# Side-chain swaps in a nanobody directed at a DUF4283 protein

## The starting design

The target is a DUF4283 domain-containing protein from the Brassicaceae, or possibly one domain of it, and the binder is a 114-residue nanobody (VHH). All structures and binding outcomes here come from computed assessments of the interface, not from measurement.

Target sequence: MNRKFSTAEKGKGIDQPVEPTRATRVRVPHFDPAELVHNHDLMLIGRITNPKIQKMWALLPFLADHWKVSSRPVCADMGHERFQYQFACEEDIQLIMANRPYHFAHWMVILQRWEPTVASPFPSQIPFWIKVHGVPSHLWSNAMLLSLASNIGHFESSEIITSSARVRVMINGLKPLIISSTLEFSTGDEVKAELVYERLEIHCSLCHMLDHDIKECPESEERQSHKYIENTQREDKC

Starting design: QVQLQESGGGLVQAGGSLRLSCAASGSSISNDAVGWYRQAPGKQREFVAISLGDFTYSAGSVKGRFTISRDNAKNTVYLQMNSLEPEDTAVYYCNVDTKDGEYWGQGTQVTVSA

Predicted starting complex, target first:
Amino acid sequence: MNRKFSTAEKGKGIDQPVEPTRATRVRVPHFDPAELVHNHDLMLIGRITNPKIQKMWALLPFLADHWKVSSRPVCADMGHERFQYQFACEEDIQLIMANRPYHFAHWMVILQRWEPTVASPFPSQIPFWIKVHGVPSHLWSNAMLLSLASNIGHFESSEIITSSARVRVMINGLKPLIISSTLEFSTGDEVKAELVYERLEIHCSLCHMLDHDIKECPESEERQSHKYIENTQREDKC
Amino acid sequence: QVQLQESGGGLVQAGGSLRLSCAASGSSISNDAVGWYRQAPGKQREFVAISLGDFTYSAGSVKGRFTISRDNAKNTVYLQMNSLEPEDTAVYYCNVDTKDGEYWGQGTQVTVSA
Repeated sequence: MNRKFSTAEKGKGIDQPVEPTRATRVRVPHFDPAELVHNHDLMLIGRITNPKIQKMWALLPFLADHWKVSSRPVCADMGHERFQYQFACEEDIQLIMANRPYHFAHWMVILQRWEPTVASPFPSQIPFWIKVHGVPSHLWSNAMLLSLASNIGHFESSEIITSSARVRVMINGLKPLIISSTLEFSTGDEVKAELVYERLEIHCSLCHMLDHDIKECPESEERQSHKYIENTQREDKC
Repeated sequence: QVQLQESGGGLVQAGGSLRLSCAASGSSISNDAVGWYRQAPGKQREFVAISLGDFTYSAGSVKGRFTISRDNAKNTVYLQMNSLEPEDTAVYYCNVDTKDGEYWGQGTQVTVSA
């Protein structure tokens, strides 16, 4: 087992080894899936980010208890670090989606409306409010925030008040978070912006993935090993 | 290999309290998710509480009444049950989800009389 990949990348199901002697190929007769797709109109699909910590058997009742909706949704563990909730009405879904992002046991939870896709990265999107630091206030414009947000994800909205500028962005939660950007203005000025994600919980402070902390980072383990060896040798010389 | 032993169950009157213990042996469970479940006669097993590091959570049906805690020095997990009601009557099971597998205790009976 190689620890280069994050837990989320291993759990995506993208390149799962084929078990050669115990796998079969089955041809499914043609059918029209339209009714099956319709039956999913009131469904949310989620993905845990840290399977070592976020145990599905506790997460499912936790989120259902957390949501103050008109009737308790029906939940299911879908395997492969995914889960689903079936709701009674659209209003409940809108309330839940508006209050993202969620977390469980200090780790982020990915949550999206169901889509008729077989793509392994689904669901992947998390909305965050991102505060923009390091930009002088006379450069705070909605055009700047739109450009910044569109570079790192999908822009949803922006907010500029006297004391802060921030942008709501749908981010790919399966990729490293972008923590800074260089903004180039029409004057030719360049400003380095620091991106601060609101309601962000535990994540890797070295590679900025959401699926592990620095102690389990593939890059950090190699660096920590070098540090331990070097420190031990220095103490011996002294 | 983890072995789990629950204790502290028994008969109690409604409104009373009990503290369940789940003692682990074989290896440390300090870094593992530990949970409490219960099963009443004729019903499905129900999640009650989880402890994982500094994170704890009790199910909505017992929120405010049941609290999970642990003592890592004793390799033991507790469930403090207050304001007990007859519907809390069940066999309570301790569960540990480790890197090497999932382990269950044999259960302890809690009976709450009206």

Residues are numbered sequentially along each chain, without an antibody numbering scheme.

The nanobody sits against a helical stretch of the target and the loops nearby. Its framework residue Phe47 covers target Trp57, Ala58 and Pro61, with binder Tyr37 also meeting Trp57 and binder Ile50 meeting Trp57 and Ala58. In CDR2, Leu52 touches target Ile53, Asp54 hydrogen-bonds to target His106, and Phe55 lies against target Phe104, Ala105 and His106. Binder Tyr57 rests on target Phe62 and Asp65 and hydrogen-bonds to the latter, as does the backbone of binder Gly60. Target Lys55 lies against Ala33 of CDR1 and forms a salt bridge with Asp97 of CDR3.

Each variant carries one swap and is compared with the parent sequence, the best design up to that point.

## CDR1 and CDR3 around target Lys55

The binder is changed by swapping Val34 to Ala, with no net effect on predicted binding. Neither side chain at this CDR1 position keeps a steady contact with the target. The modelled pose shifts, but the smaller residue brings no advantage, and Val34 stays.

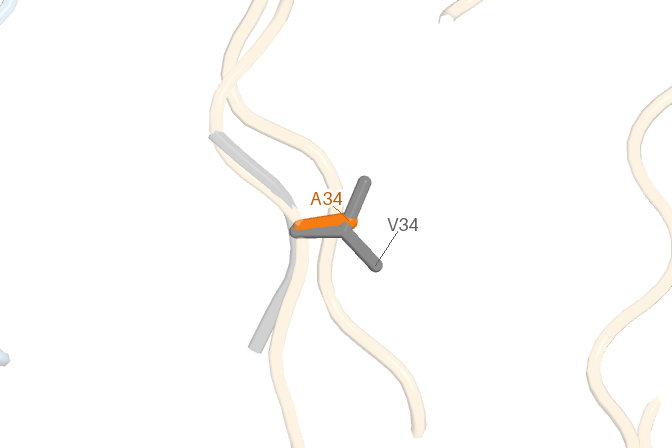
Val34 to Ala, with the old binder laid onto the new pose, the old side chain gray and the new one orange; target residues, blue in these close-ups, are too distant to be drawn here. These views use one predicted model apiece and draw its polar contacts as dashes; the discussion ignores those that don't recur across predictions.

Swapping Asp97 to His leaves the binder with much weaker predicted binding. The aspartate lies against target Lys55 and pairs with its positive charge, whereas the histidine variant cannot be placed reliably on the target. A larger, mostly neutral ring is probably a poor substitute for the carboxylate, and the swap is dropped.

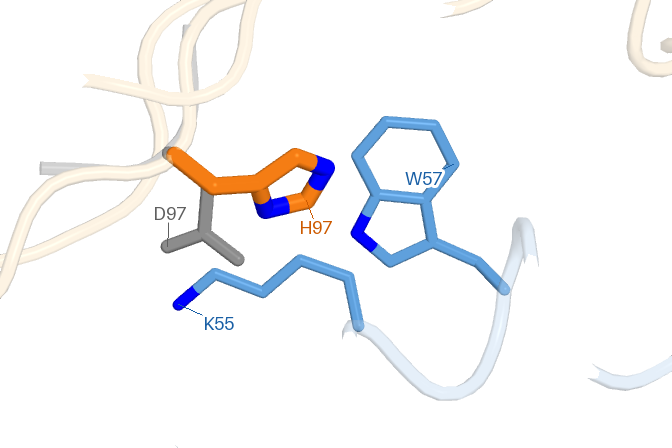
Asp97 to His, with the variant laid onto the earlier design's pose, beside target Lys55 and Trp57.

## CDR2 against the target's helix and His106 loop

The binder with Tyr57 swapped to Arg is a far weaker predicted hit than the parent sequence. Tyrosine supplies both a surface against target Phe62 and a hydrogen bond to target Asp65. Arginine could in principle pair with that aspartate, yet no dependable pose emerges, which suggests that a complementary charge cannot replace the aromatic ring. Tyr57 is retained.

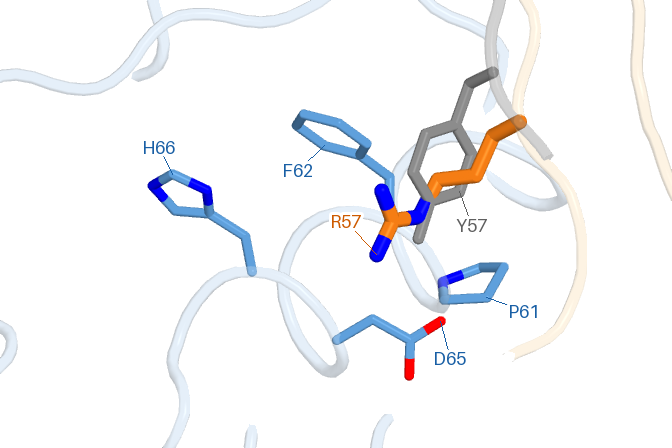
Tyr57 to Arg, shown with target Pro61, Phe62, Asp65 and His66.

For the Phe55 to Ile variant, the computed strength of binding shrinks sharply. The phenylalanine spans target Phe104, Ala105 and His106, while isoleucine leaves the placement of the binder uncertain. Both residues are hydrophobic, so the patch seems to need the reach and flat face of a ring. The swap is not kept.

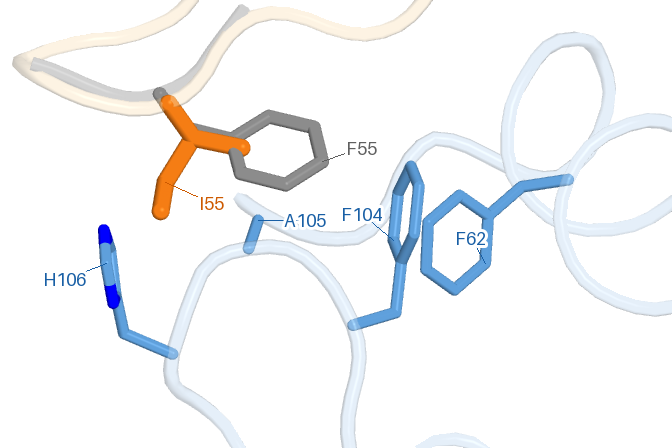
Phe55 to Ile, with the variant laid onto the earlier design's pose, among target Phe62, Phe104, Ala105 and His106.

The Asp54 to Tyr variant is predicted to bind less tightly than the parent sequence. Aspartate hydrogen-bonds to target His106, and with tyrosine the complex has no well-defined arrangement. The added bulk, the lost charge or the lost bond could each contribute, and this swap does not separate them. Asp54 remains.

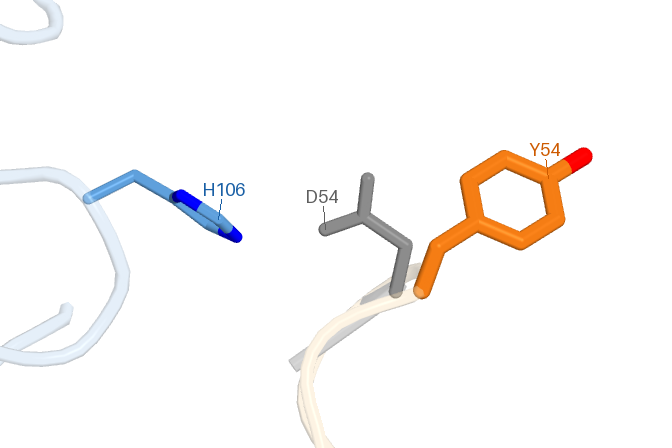
Asp54 to Tyr, next to target His106.

## The CDR1 and CDR3 margins

Per the model, swapping Asn31 to Ile probably enhances recognition of the target. Neither residue makes a steady target contact from this CDR1 position, and the differences appear elsewhere. Binder Leu52 trades target Ile53 for Phe104, and binder Ala33 loses its contact with target Lys55. An indirect effect on how the loops sit is plausible, although the contacts do not explain the gain. Ile31 enters the parent sequence.

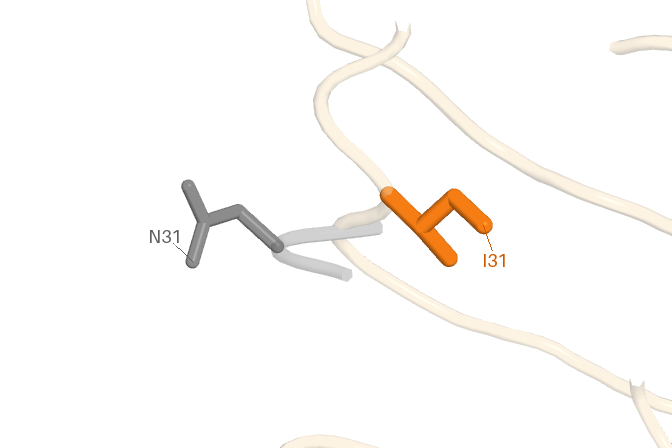
Asn31 to Ile, with the old binder laid onto the new pose and no target residue near enough to be drawn.

The binder is next changed by Asp100 to Glu, and predicted binding is essentially unaltered. This CDR3 swap keeps the negative charge and lengthens the side chain by one methylene, but neither form engages the target steadily. Asp100 is left in place.

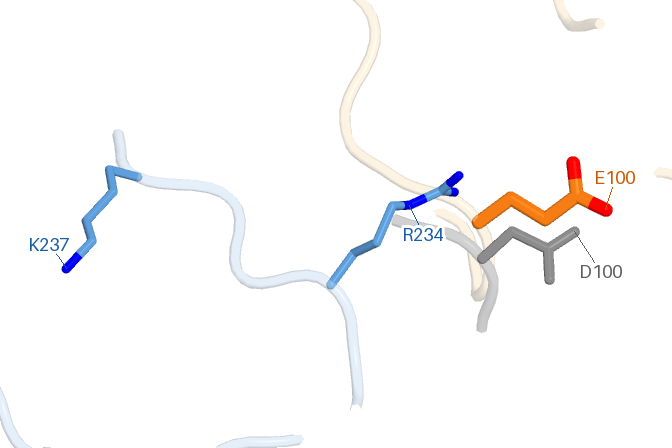
Asp100 to Glu, shown with target Arg234 and Lys237.

## CDR2 between target Ile53 and Asp65

Swapping Ile50 to Val probably leaves the binder holding the target about as tightly, according to the prediction. In the parent sequence, the isoleucine touches target Lys55, Trp57 and Ala58. The shorter valine keeps Trp57 and Ala58, while binder Ala33 picks up the contact with Lys55. Binder Asp54 also loses its hydrogen bond to target His106 with no evident net cost, so that bond alone is unlikely to explain the earlier tyrosine result. Either branched hydrophobic residue appears to serve at position 50, and Ile50 stays.

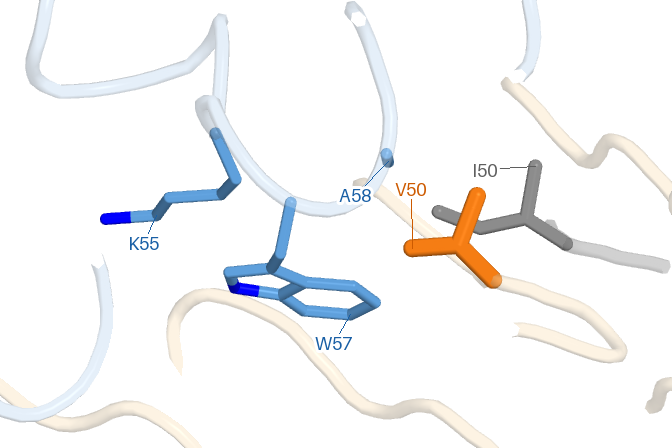
Ile50 to Val, against target Lys55, Trp57 and Ala58.

The binder with Tyr57 swapped to Asp is a much weaker hit in the model than the parent sequence. The tyrosine's contacts with target Phe62 and Asp65 give way to an unreliable pose. Aspartate lacks the ring and would put a negative charge near Asp65. Since arginine also fares badly, repulsion is probably only part of the reason. The swap is discarded.

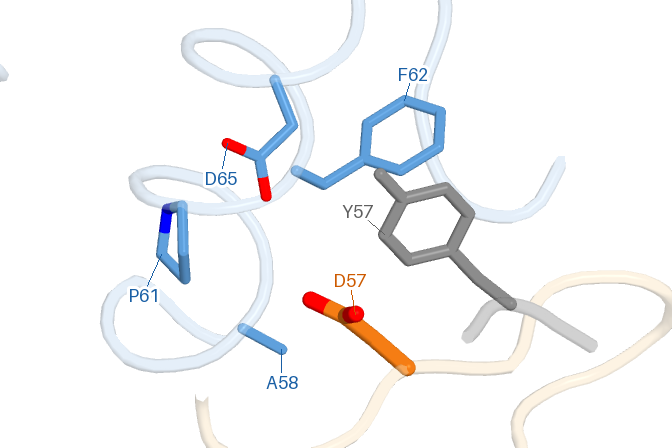
Tyr57 to Asp, shown with target Ala58, Pro61, Phe62 and Asp65.

For the Leu52 to Ile variant, the predicted strength of binding grows. Leucine in the parent sequence touches target Phe104, and isoleucine holds that contact while also reaching target Ile53. The two residues are isomers, so the benefit likely comes from shape, with branching nearer the backbone suiting the space between these hydrophobic neighbors. Ile52 joins Ile31 in the parent sequence.

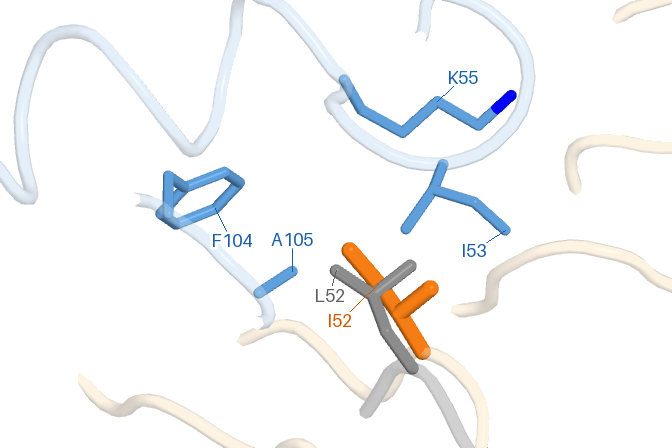
Leu52 to Ile, among target Ile53, Lys55, Phe104 and Ala105.

The Tyr57 to Gly variant is expected to bind less tightly than the parent sequence. Glycine only grazes target Phe62 and gives up the packing and hydrogen bond with target Asp65. The decline is milder than with arginine or aspartate, although those were made in earlier parent sequences. Together the swaps suggest that losing the tyrosine is costly and that a charged replacement adds to the cost. Tyr57 is kept.

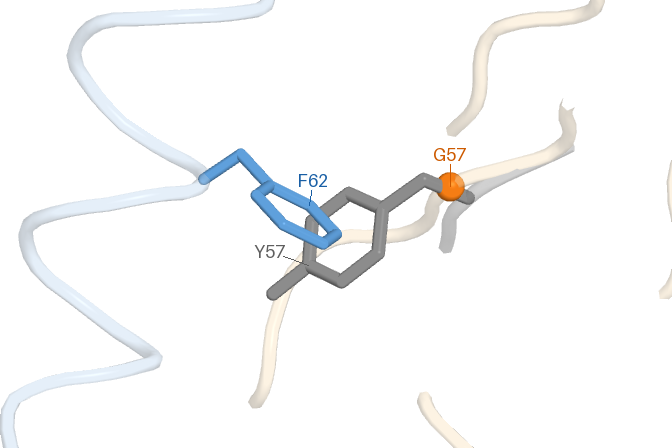
Tyr57 to Gly, with the old binder laid onto the new pose, beside target Phe62.

## CDR3 and CDR1 near the target's lysines and Trp57

Per the model, swapping Lys99 to Glu probably leaves recognition of the target intact. The binder's lysine has no steady partner, whereas glutamate forms a salt bridge with target Lys52. The new pair brings no clear gain, perhaps because exposed charges are already well accommodated by water. Lys99 stays.

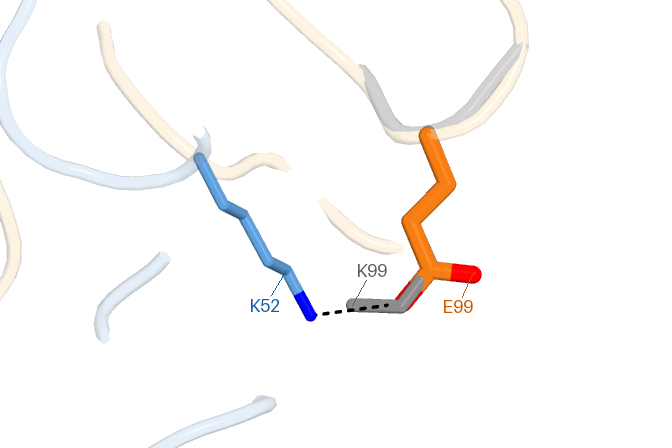
Lys99 to Glu, with the old binder laid onto the new pose, next to target Lys52.

The binder is changed by Gly35 to Asn, and what follows is a large impairment of predicted binding. This CDR1 glycine makes only glancing contact with target Trp57, and the asparagine variant finds no convincing pose. The absence of a side chain may leave room for the target's indole ring, space that asparagine would crowd. Gly35 is retained.

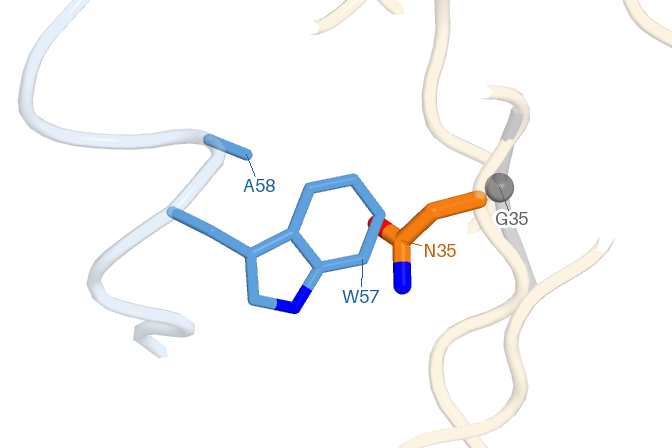
Gly35 to Asn, with the variant laid onto the earlier design's pose, beside target Trp57 and Ala58.

Swapping Asp97 to Gly leaves the binder with a weaker expected hold on the target. Both the packing and the salt bridge with target Lys55 disappear, and a new contact between binder Ile52 and target Ala105 does not make up the difference. Glycine and histidine both remove the carboxylate, which points to the charge pair as the important feature. Asp97 stays.

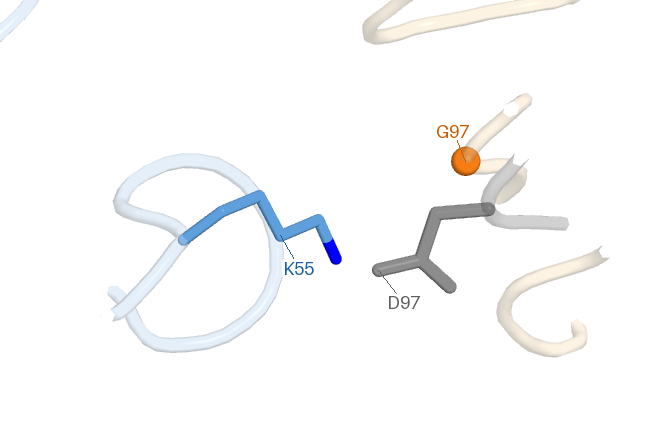
Asp97 to Gly, next to target Lys55.

The binder with Asn95 swapped to Asp is a stronger predicted hit than the parent sequence. Both side chains lie against target Trp57 from CDR3, and the pose shifts. Aspartate adds a negative charge at nearly constant size, which might suit the lysine-bearing target surface nearby. It forms no salt bridge, however, so the contacts leave the gain unexplained. Asp95 is carried forward.

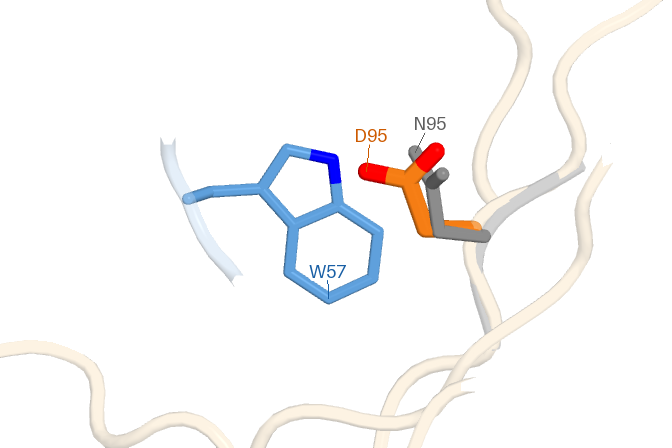
Asn95 to Asp, with the old binder laid onto the new pose, against target Trp57.

## The resulting interface

The best design combines Asn31 to Ile, Leu52 to Ile and Asn95 to Asp. Its predicted binding is far better than that of the starting design, and its interface is modelled with confidence.

Final design: QVQLQESGGGLVQAGGSLRLSCAASGSSISIDAVGWYRQAPGKQREFVAISIGDFTYSAGSVKGRFTISRDNAKNTVYLQMNSLEPEDTAVYYCDVDTKDGEYWGQGTQVTVSA

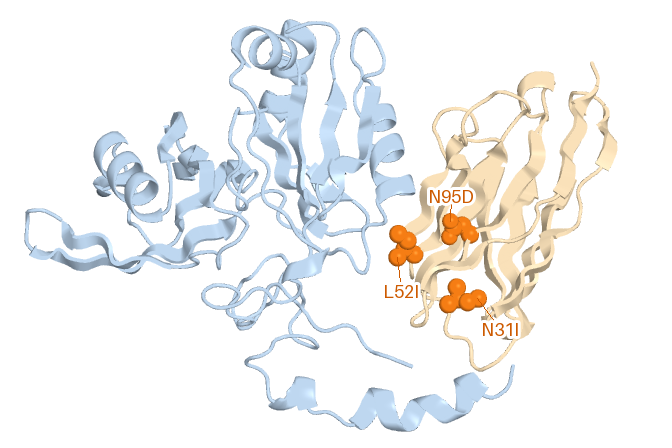
The whole final complex, with the target pale blue, the binder pale orange and the side chains that differ from the start as orange spheres.

The predictions favor a binder that covers the target's hydrophobic patch with closely fitting side chains. Aromatic residues suit binder positions 55 and 57: phenylalanine against target Phe62, Phe104 and Ala105, and tyrosine against target Phe62 and Asp65. Isoleucine is preferred to leucine at binder position 52, between target Ile53 and Phe104, while position 50 accepts isoleucine or valine over target Trp57 and Ala58. Binder Phe47 and the Gly60 backbone keep their contacts with the helix, though neither is tested by a swap.

Among charged residues, the predictions favor aspartate at binder position 97, paired with target Lys55, and at position 95, beside target Trp57. Isoleucine at binder position 31 helps without steady contact, whereas an extra salt bridge from position 99 adds no clear benefit. The changes to avoid are giving up the ring at binder position 55 or 57, putting either charge at 57, removing the carboxylate at 97, placing a bulky tyrosine at 54, and filling the space left by Gly35 with a side chain such as asparagine.